Q: A lone tryptophan sits among the hydrophobic and charged strand residues of this site on small ribosomal subunit protein bS6, from Caldilineaceae.

The target sequence: MEGAEAREYELVYILQPELNDDSINSFDTRLCDAIAAQGGADIVTEAWGKRNLAYPIKRYFEGYYILHRFQMPSNGTEEVERVLRFSEDVVRYLLMRSED

The starting nanobody: ELQLVESGGGLVQAGGSLTVSCAASGFTSSIKQMGWSRQAPGKERELVAMIFPADIAMYADTVEGRFTISRDNAKNTLYLQMNSLKPEDTAMYYCVAAVRPRARFSNEAFKYWGQGTQVTVSG

Modelled complex:
């Protein structure tokens, strides 16, 4: 009964559209560092650039979409979500566990 | 068994608009992700739109700004509103669904496929 139990996670998050590339990269680096600090590994990233939102969120009609897949012990999700929730630049996020 | 049935395809002039619909039945509460894929004659399938829970939508570059994916969960129905249609949009349009989320814009994310509805753009 030893060792951490890693699960596969799927994350989509949206940053507000007025950020420059450096700010986007700095936040994504901080988020990925938080994932790694929680025992996360094998982070796959798709940066989609600025896209229209299906409906306005916090007065924004568009945002920068970033997708991640990664493995992490399930007890790390609280900290990852905290990083996302406390950023004023994060318009929306959805963290989901993959069941394969 | 999850079943996906598309409708609303047809012939439309270039520059016109068309909405295709997908009715889902069976284990619909297990659906975590839906989308639309298309296959033009002689071409590989191309995912054109997908929608996550909480109505987060993503689109292929080829349709961004012209197509809108939406979902009515009360009716278990997925829609694709297609505006400013071009002859290149002529294809069989498939409703696709997954019971496991995948943060990846790829046909491989979707295990359940409908029979398709034909959209033909003339002009």
């Amino acid at each position: 009964m030893e060792g951490a139990e890693a699960r596969e996670y799927e994350l989509v998050y949206i940053l507000q559209p007025e950020l420059n590339d450096d700010s986007i990269n700095s936040f994504d680096t901080r988020l990925c560092d938080a994932i790694a600090a929680q025992g996360g590994a094998d982070i796959v990233t798709e940066a989609w650039g600025k896209r229209n939102l299906a409906y306005p969120i916090k007065r924004y009609f568009e945002g920068y979409y970033i997708l991640h897949r990664f493995q992490m012990p399930s007890n790390g999700t609280e900290e990852v979500e905290r990083v996302l929730r406390f950023s004023e630049d994060v318009v929306r996020y959805l963290l989901m566990r993959s069941e394969d | 068994e999850l079943q996906l049935v598309e409708s609303g395809g047809g012939l439309v002039q270039a520059g016109g608009s068309l909405t295709v619909s997908c009715a889902a039945s069976g284990f619909t509460s297990s659906i975590k992700q839906m989308g639309w894929s298309r296959q033009a004659p002689g071409k590989e399938r191309e995912l054109v739109a997908m929608i996550f829970p909480a109505d987060i939508a993503m689109y292929a570059d080829t349709v961004e700004g012209r197509f809108t994916i939406s979902r009515d969960n009360a009716k278990n129905t997925l829609y694709l509103q297609m505006n400013s249609l071009k002859p290149e949009d002529t294809a069989m349009y498939y409703c696709v669904a997954a019971v496991r989320p995948r943060a990846r814009f790829s046909n491989e994310a979707f295990k359940y496929w409908g029979q398709g509805t034909q959209v033909t753009v003339s002009g």

How should I read the comparisons?

A: Every structure and binding effect here is inferred by computation, and none is measured. Each variant is made from, and compared with, the best design so far. Numbering is sequential along each chain and follows no antibody scheme.

Q: What does p.Ala103Ser do in the binder's CDR3?

A: It is predicted to impair binding. Alanine lies against target Glu10 and Leu67, with a backbone hydrogen bond to Glu10. A hydroxyl may suit that partly hydrophobic spot poorly, but the variant cannot be placed reliably.

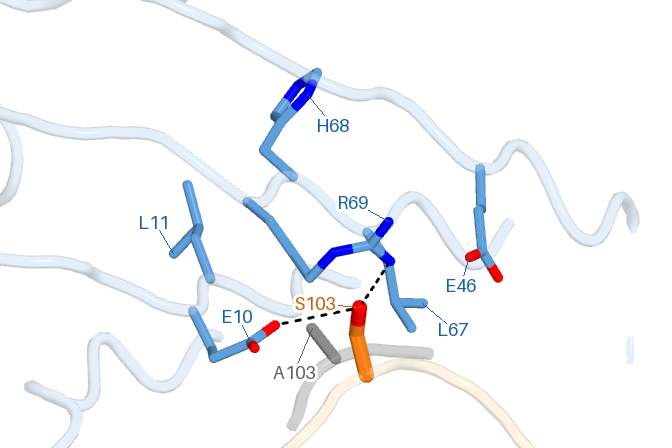
The p.Ala103Ser swap near target Glu10 and Leu67, with the old side chain gray, the new one orange and target residues blue. Throughout, dashed lines are the polar contacts of just the one model drawn; only those that persist from model to model count as bonds in the text.

Q: And p.Arg100Asp, in the same loop?

A: Predicted binding is much weaker, with no dependable pose. The arginine only grazes target Glu99 and Asp100, but placing a negative charge beside those acids plausibly causes repulsion.

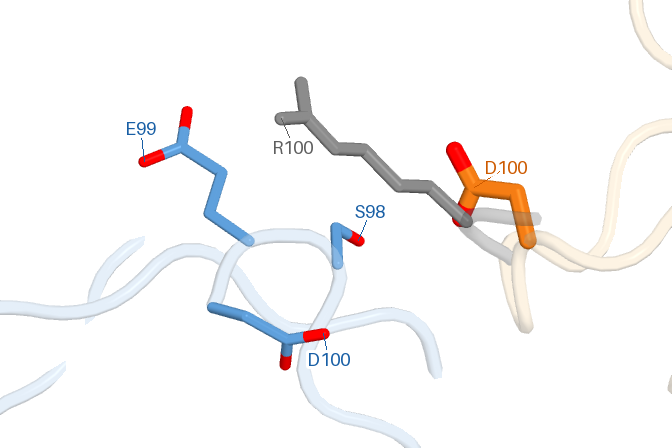
The p.Arg100Asp swap beside target Glu99 and Asp100.

Q: What about p.Met58Gly in CDR2?

A: Predicted affinity decreases sharply. Methionine rests against target Trp48, Tyr65 and Leu67. Glycine has no side chain to cover this hydrophobic patch, and the binder's placement becomes uncertain.

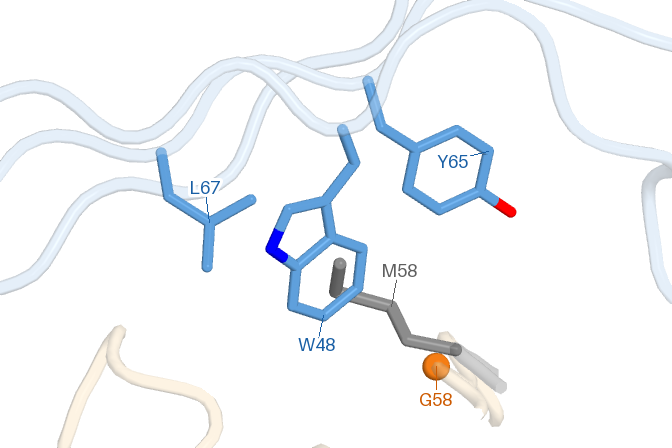
The p.Met58Gly swap with target Trp48, Tyr65 and Leu67.

Q: And p.Met58Val?

A: It also ranks far lower, again without a reliable pose. Hydrophobicity alone seems insufficient: short, branched valine probably lacks methionine's reach.

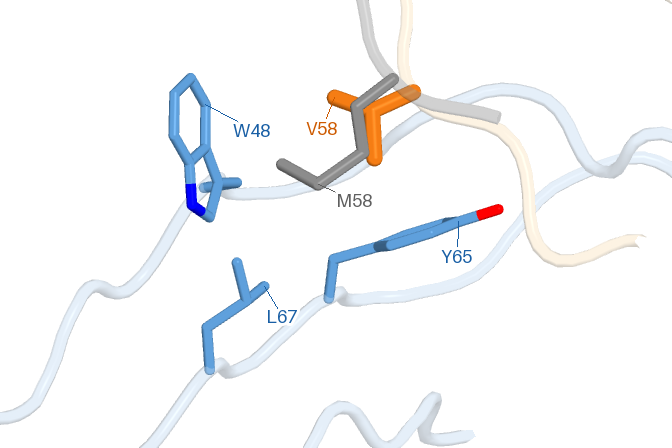
The p.Met58Val swap with target Trp48, Tyr65 and Leu67.

Q: How does p.Pro53Glu/p.Arg104Leu fare?

A: Predicted binding is stronger, making this the best design so far. Binder Arg104 sits close to the like-charged target Arg69, whereas leucine packs against it, plausibly relieving repulsion. In CDR2, Glu53 gives up proline's contacts with target Leu94 and Met96 and finds no stable partner, while binder Phe52 gains contact with Leu94. Neither swap can take the credit alone.

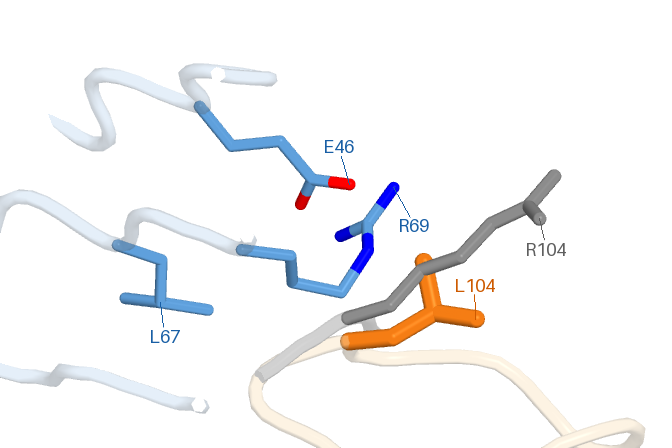
The p.Arg104Leu swap near target Glu46, Leu67 and Arg69.

Q: What happens with p.Ala54Glu/p.Met58Leu?

A: Predicted affinity is about unchanged, so neither swap is kept. Glutamate preserves alanine's backbone hydrogen bond to target Arg92 and its contact with Leu94. Leucine covers target Trp48, Tyr65 and Leu67, as methionine does.

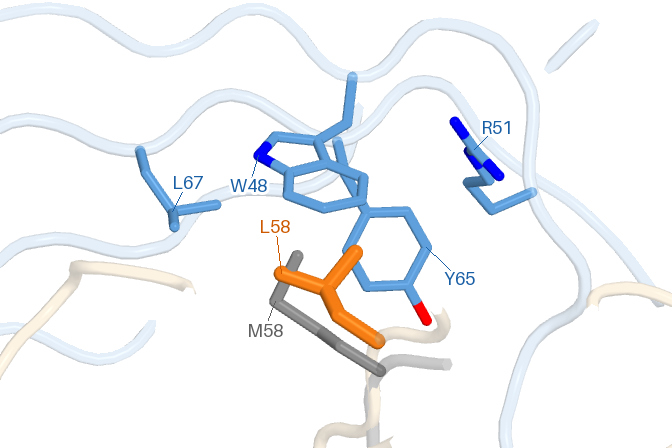
The p.Met58Leu swap among target Trp48, Tyr65 and Leu67.

Q: And p.Asp55Glu/p.Arg102Ser?

A: The pair is predicted to impair binding greatly. Either acid at binder position 55 lies against target Tyr55. Serine escapes the like charge of target Arg69 but reduces a salt bridge with target Glu10 to a hydrogen bond. Binder Ala103 and Leu104 also lose their hold on Arg69, so a loosened CDR3 may outweigh some new CDR2 packing.

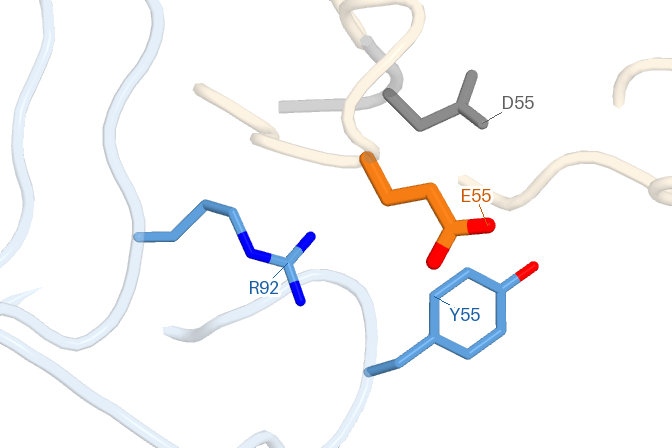
The p.Asp55Glu swap beside target Tyr55 and Arg92.

Q: What of p.Ile56Phe/p.Arg102Ser?

A: It ranks far lower. Phenylalanine keeps isoleucine's contacts with target Val12 and Arg92 and adds Ile14, Tyr93 and Leu94, but binder Phe52 loses Val12. The salt bridge to target Glu10 disappears, and CDR3 again releases target Arg69. Extra packing at one position need not help the whole interface.

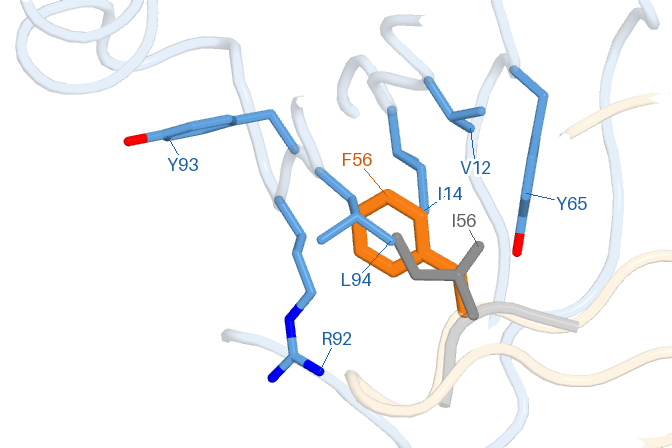
The p.Ile56Phe swap near target Val12, Ile14, Arg92, Tyr93 and Leu94.

Q: And p.Arg102Ser/p.Leu104Trp?

A: Predicted affinity is lower. Where leucine meets target Arg69, tryptophan also spreads over Val44, Glu46 and Leu67, and both new residues hydrogen-bond to target Glu10. Yet the Glu10 salt bridge goes, as does binder Ala103's backbone bond to Arg69. All three variants with Ser102 share these losses, which suggests the arginine matters, though it is never changed alone.

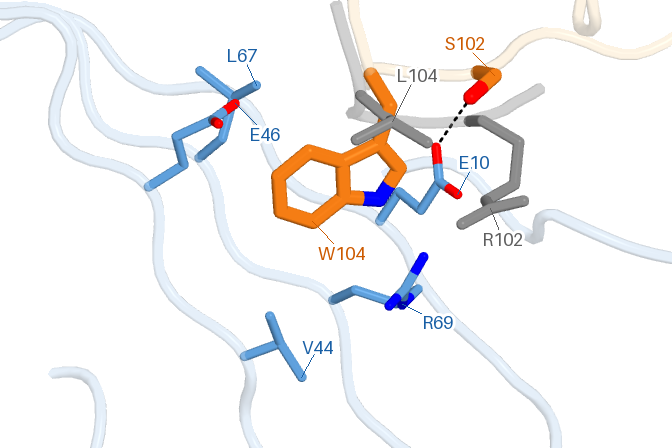
The p.Arg102Ser/p.Leu104Trp swaps with target Glu10, Val44, Glu46, Leu67 and Arg69.

Q: What does p.Tyr59Ala do in CDR2?

A: Predicted affinity increases, and the swap is carried forward. Tyrosine and alanine both merely brush target Trp48 and Arg51, so the contacts do not explain the gain.

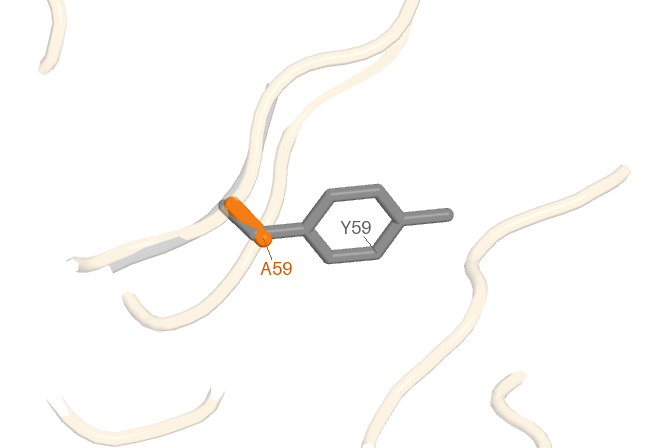
The p.Tyr59Ala swap, with no target residue near enough to draw.

Q: How about p.Ala103Leu?

A: It ranks about level, and alanine stays. Leucine retains the backbone bonds to target Glu10 and Arg69 and newly reaches Leu11, Val12 and Met96. Meanwhile binder Phe52 loses target Val12 and binder Leu104 loses target Arg69, so gains and losses may cancel.

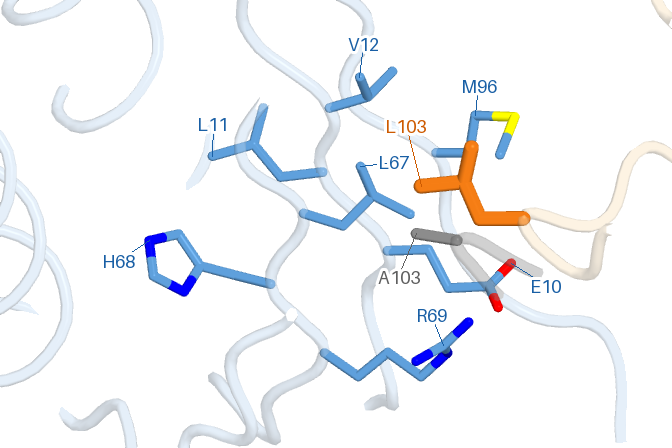
The p.Ala103Leu swap among target Glu10, Leu11, Val12, Leu67 and Met96.

Q: And p.Met50Ile/p.Pro101Glu?

A: Predicted binding is far weaker. Binder position 50 loses a marginal contact with target Leu67. Glutamate keeps proline's contact with target Met96 but not Ser98. Losing proline's rigidity, or adding charge near the target's acidic tail, could be costly despite a new salt bridge from binder Arg100 to target Glu10, but the two swaps are not separated.

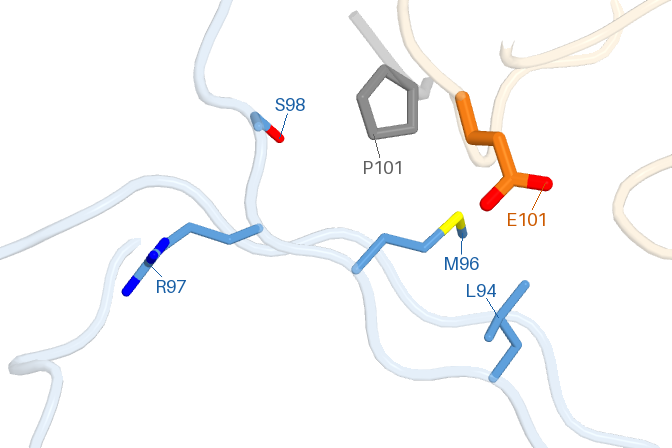
The p.Pro101Glu swap near target Met96 and Ser98.

Q: What does p.Ala54Glu/p.Met58Leu do with binder Ala59 in place?

A: Now it is predicted to improve binding, giving a new best design so far. Leucine adds target Arg51 to methionine's contacts, while Glu54 only skims target Tyr55. Elsewhere, binder Glu53 gains a salt bridge to target Arg92, and binder Phe105 a backbone bond to target Glu46. The pair's value evidently depends on the surrounding sequence.

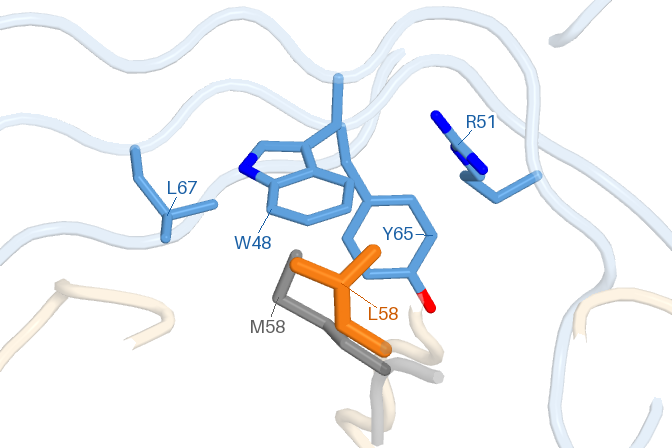
The p.Met58Leu swap with target Trp48, Arg51, Tyr65 and Leu67.

Q: What about p.Asp55Leu/p.Ile56Gln?

A: Predicted affinity decreases steeply, and no trustworthy pose emerges. Aspartate touches target Tyr55 and pairs with Arg92, while isoleucine sits against target Val12, Arg92 and Leu94. Removing the charge from one and making the other polar probably mismatches both surfaces.

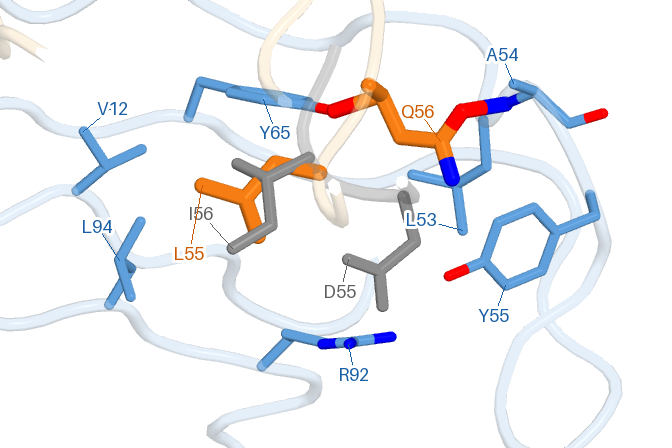
The p.Asp55Leu/p.Ile56Gln swaps near target Val12, Tyr55, Arg92 and Leu94.

Q: And p.Glu54Asp/p.Leu104Trp?

A: This variant ranks much lower. Aspartate gains a backbone bond to target Arg92, and tryptophan extends beyond target Arg69 to Glu10, Val44 and Glu46. However, binder Glu53 loses its salt bridge to Arg92 and its contact with target Leu94, and binder Leu58 leaves target Leu67. The bulky ring may shift the binder, though either swap could be responsible.

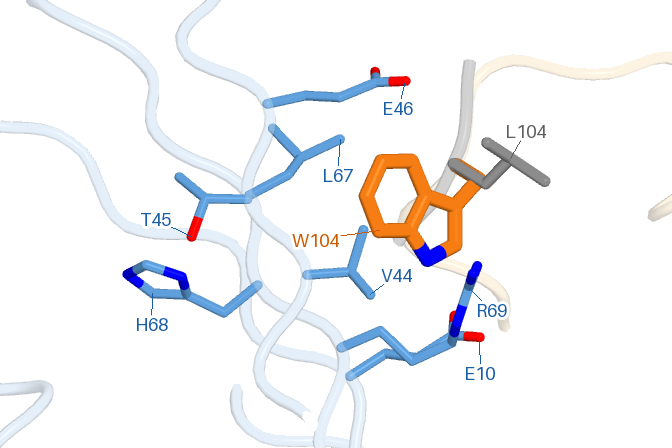
The p.Leu104Trp swap with target Glu10, Val44, Glu46 and Arg69.

Q: How does p.Pro101Tyr compare?

A: Predicted binding is weaker. Tyrosine keeps target Met96 and trades Ser98 for Glu10, but the salt bridges from binder Arg102 to target Glu10 and from binder Glu53 to target Arg92 are lost. Proline may hold CDR3 in a more suitable shape.

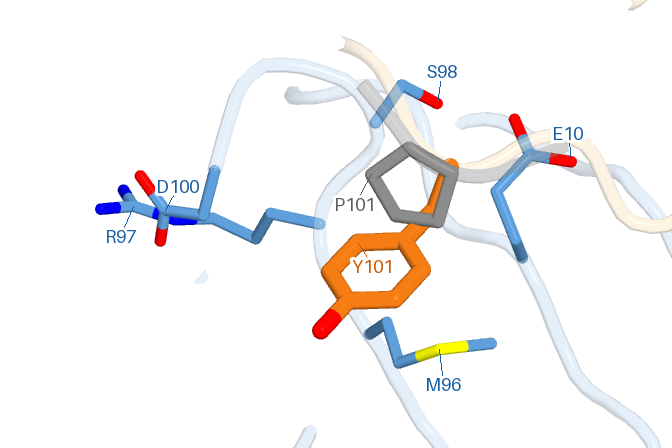
The p.Pro101Tyr swap near target Glu10, Met96 and Ser98.

Q: And p.Glu53Ile/p.Ala57Ile?

A: Predicted affinity is lower. Binder Ile53 gives up target Arg92 and Leu94. Binder Ile57 keeps the backbone bond to target Tyr65 and adds packing with target Leu53 and Ala54. Binder Glu54 now pairs with Arg92, but binder Asp55 no longer does, and binder Phe105 loses its bond to target Glu46. The replacements apparently fall short.

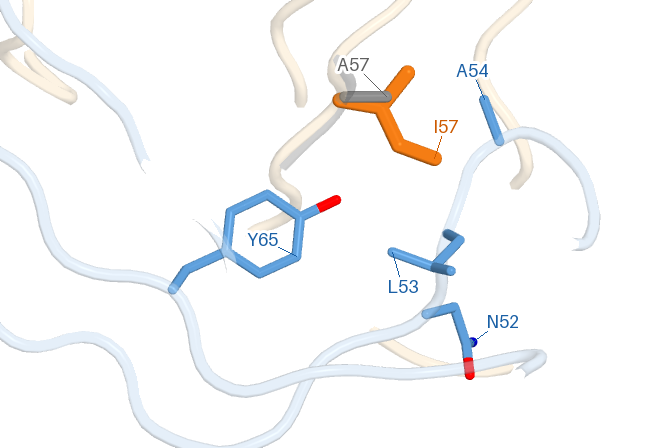
The p.Ala57Ile swap beside target Leu53, Ala54 and Tyr65.

Q: What does p.Phe105Thr do?

A: It is predicted to impair binding severely. Threonine keeps the backbone bond to target Glu46 and lies against that residue, but phenylalanine's contact with target Trp48 is gone. Binder Phe52, Leu58 and Ala103 lose contacts too, suggesting that the ring helps seat both loops.

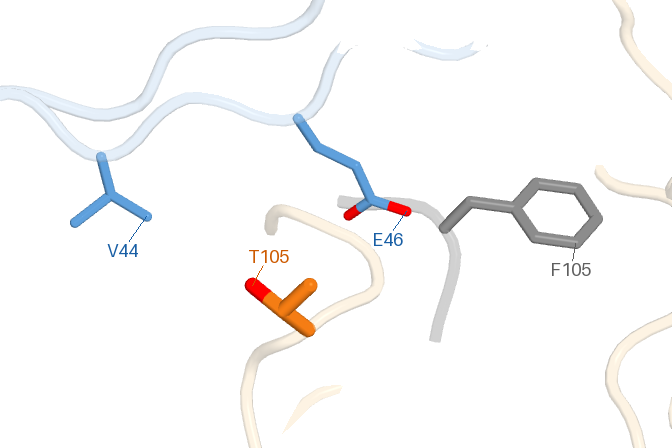
The p.Phe105Thr swap near target Val44 and Glu46, with the old binder laid onto the new pose.

Q: Which design comes out best overall?

A: The one carrying p.Pro53Glu/p.Ala54Glu/p.Met58Leu/p.Tyr59Ala/p.Arg104Leu. It ranks far higher than the start, and its interface is predicted with confidence.

Its sequence: ELQLVESGGGLVQAGGSLTVSCAASGFTSSIKQMGWSRQAPGKERELVAMIFEEDIALAADTVEGRFTISRDNAKNTLYLQMNSLKPEDTAMYYCVAAVRPRALFSNEAFKYWGQGTQVTVSG

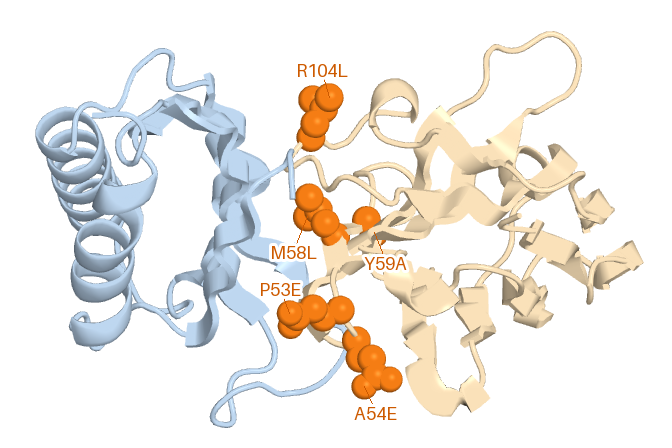
The whole final complex, with the target pale blue, the binder pale orange and side chains that differ from the start as orange spheres.

Q: So what does this target want from a binder?

A: The predictions favor hydrophobic cover around target Trp48, from an aromatic ring at binder position 105 and leucine or methionine at 58. Binder Phe52, Ile56 and Pro101 cover a second patch, formed by target Val12, Leu94 and Met96.

Around these patches, they favor matched charges: binder Glu53 and Asp55 at target Arg92, binder Asp61 at target Arg51, and binder Arg102 at target Glu10. Leucine at binder position 104 faces target Arg69 without a competing charge, although the support for these choices comes from combined swaps or modelled contacts alone. Binder positions 57, 103 and 105 supply backbone hydrogen bonds, with alanine or leucine acceptable at 103, and alanine is preferred to tyrosine at 59.

In the binder, the predictions disfavor glycine or valine at 58, aspartate at 100, tyrosine at 101, serine at 103 and threonine at 105. They also argue against bulkier side chains whose new contacts come at the cost of existing salt bridges.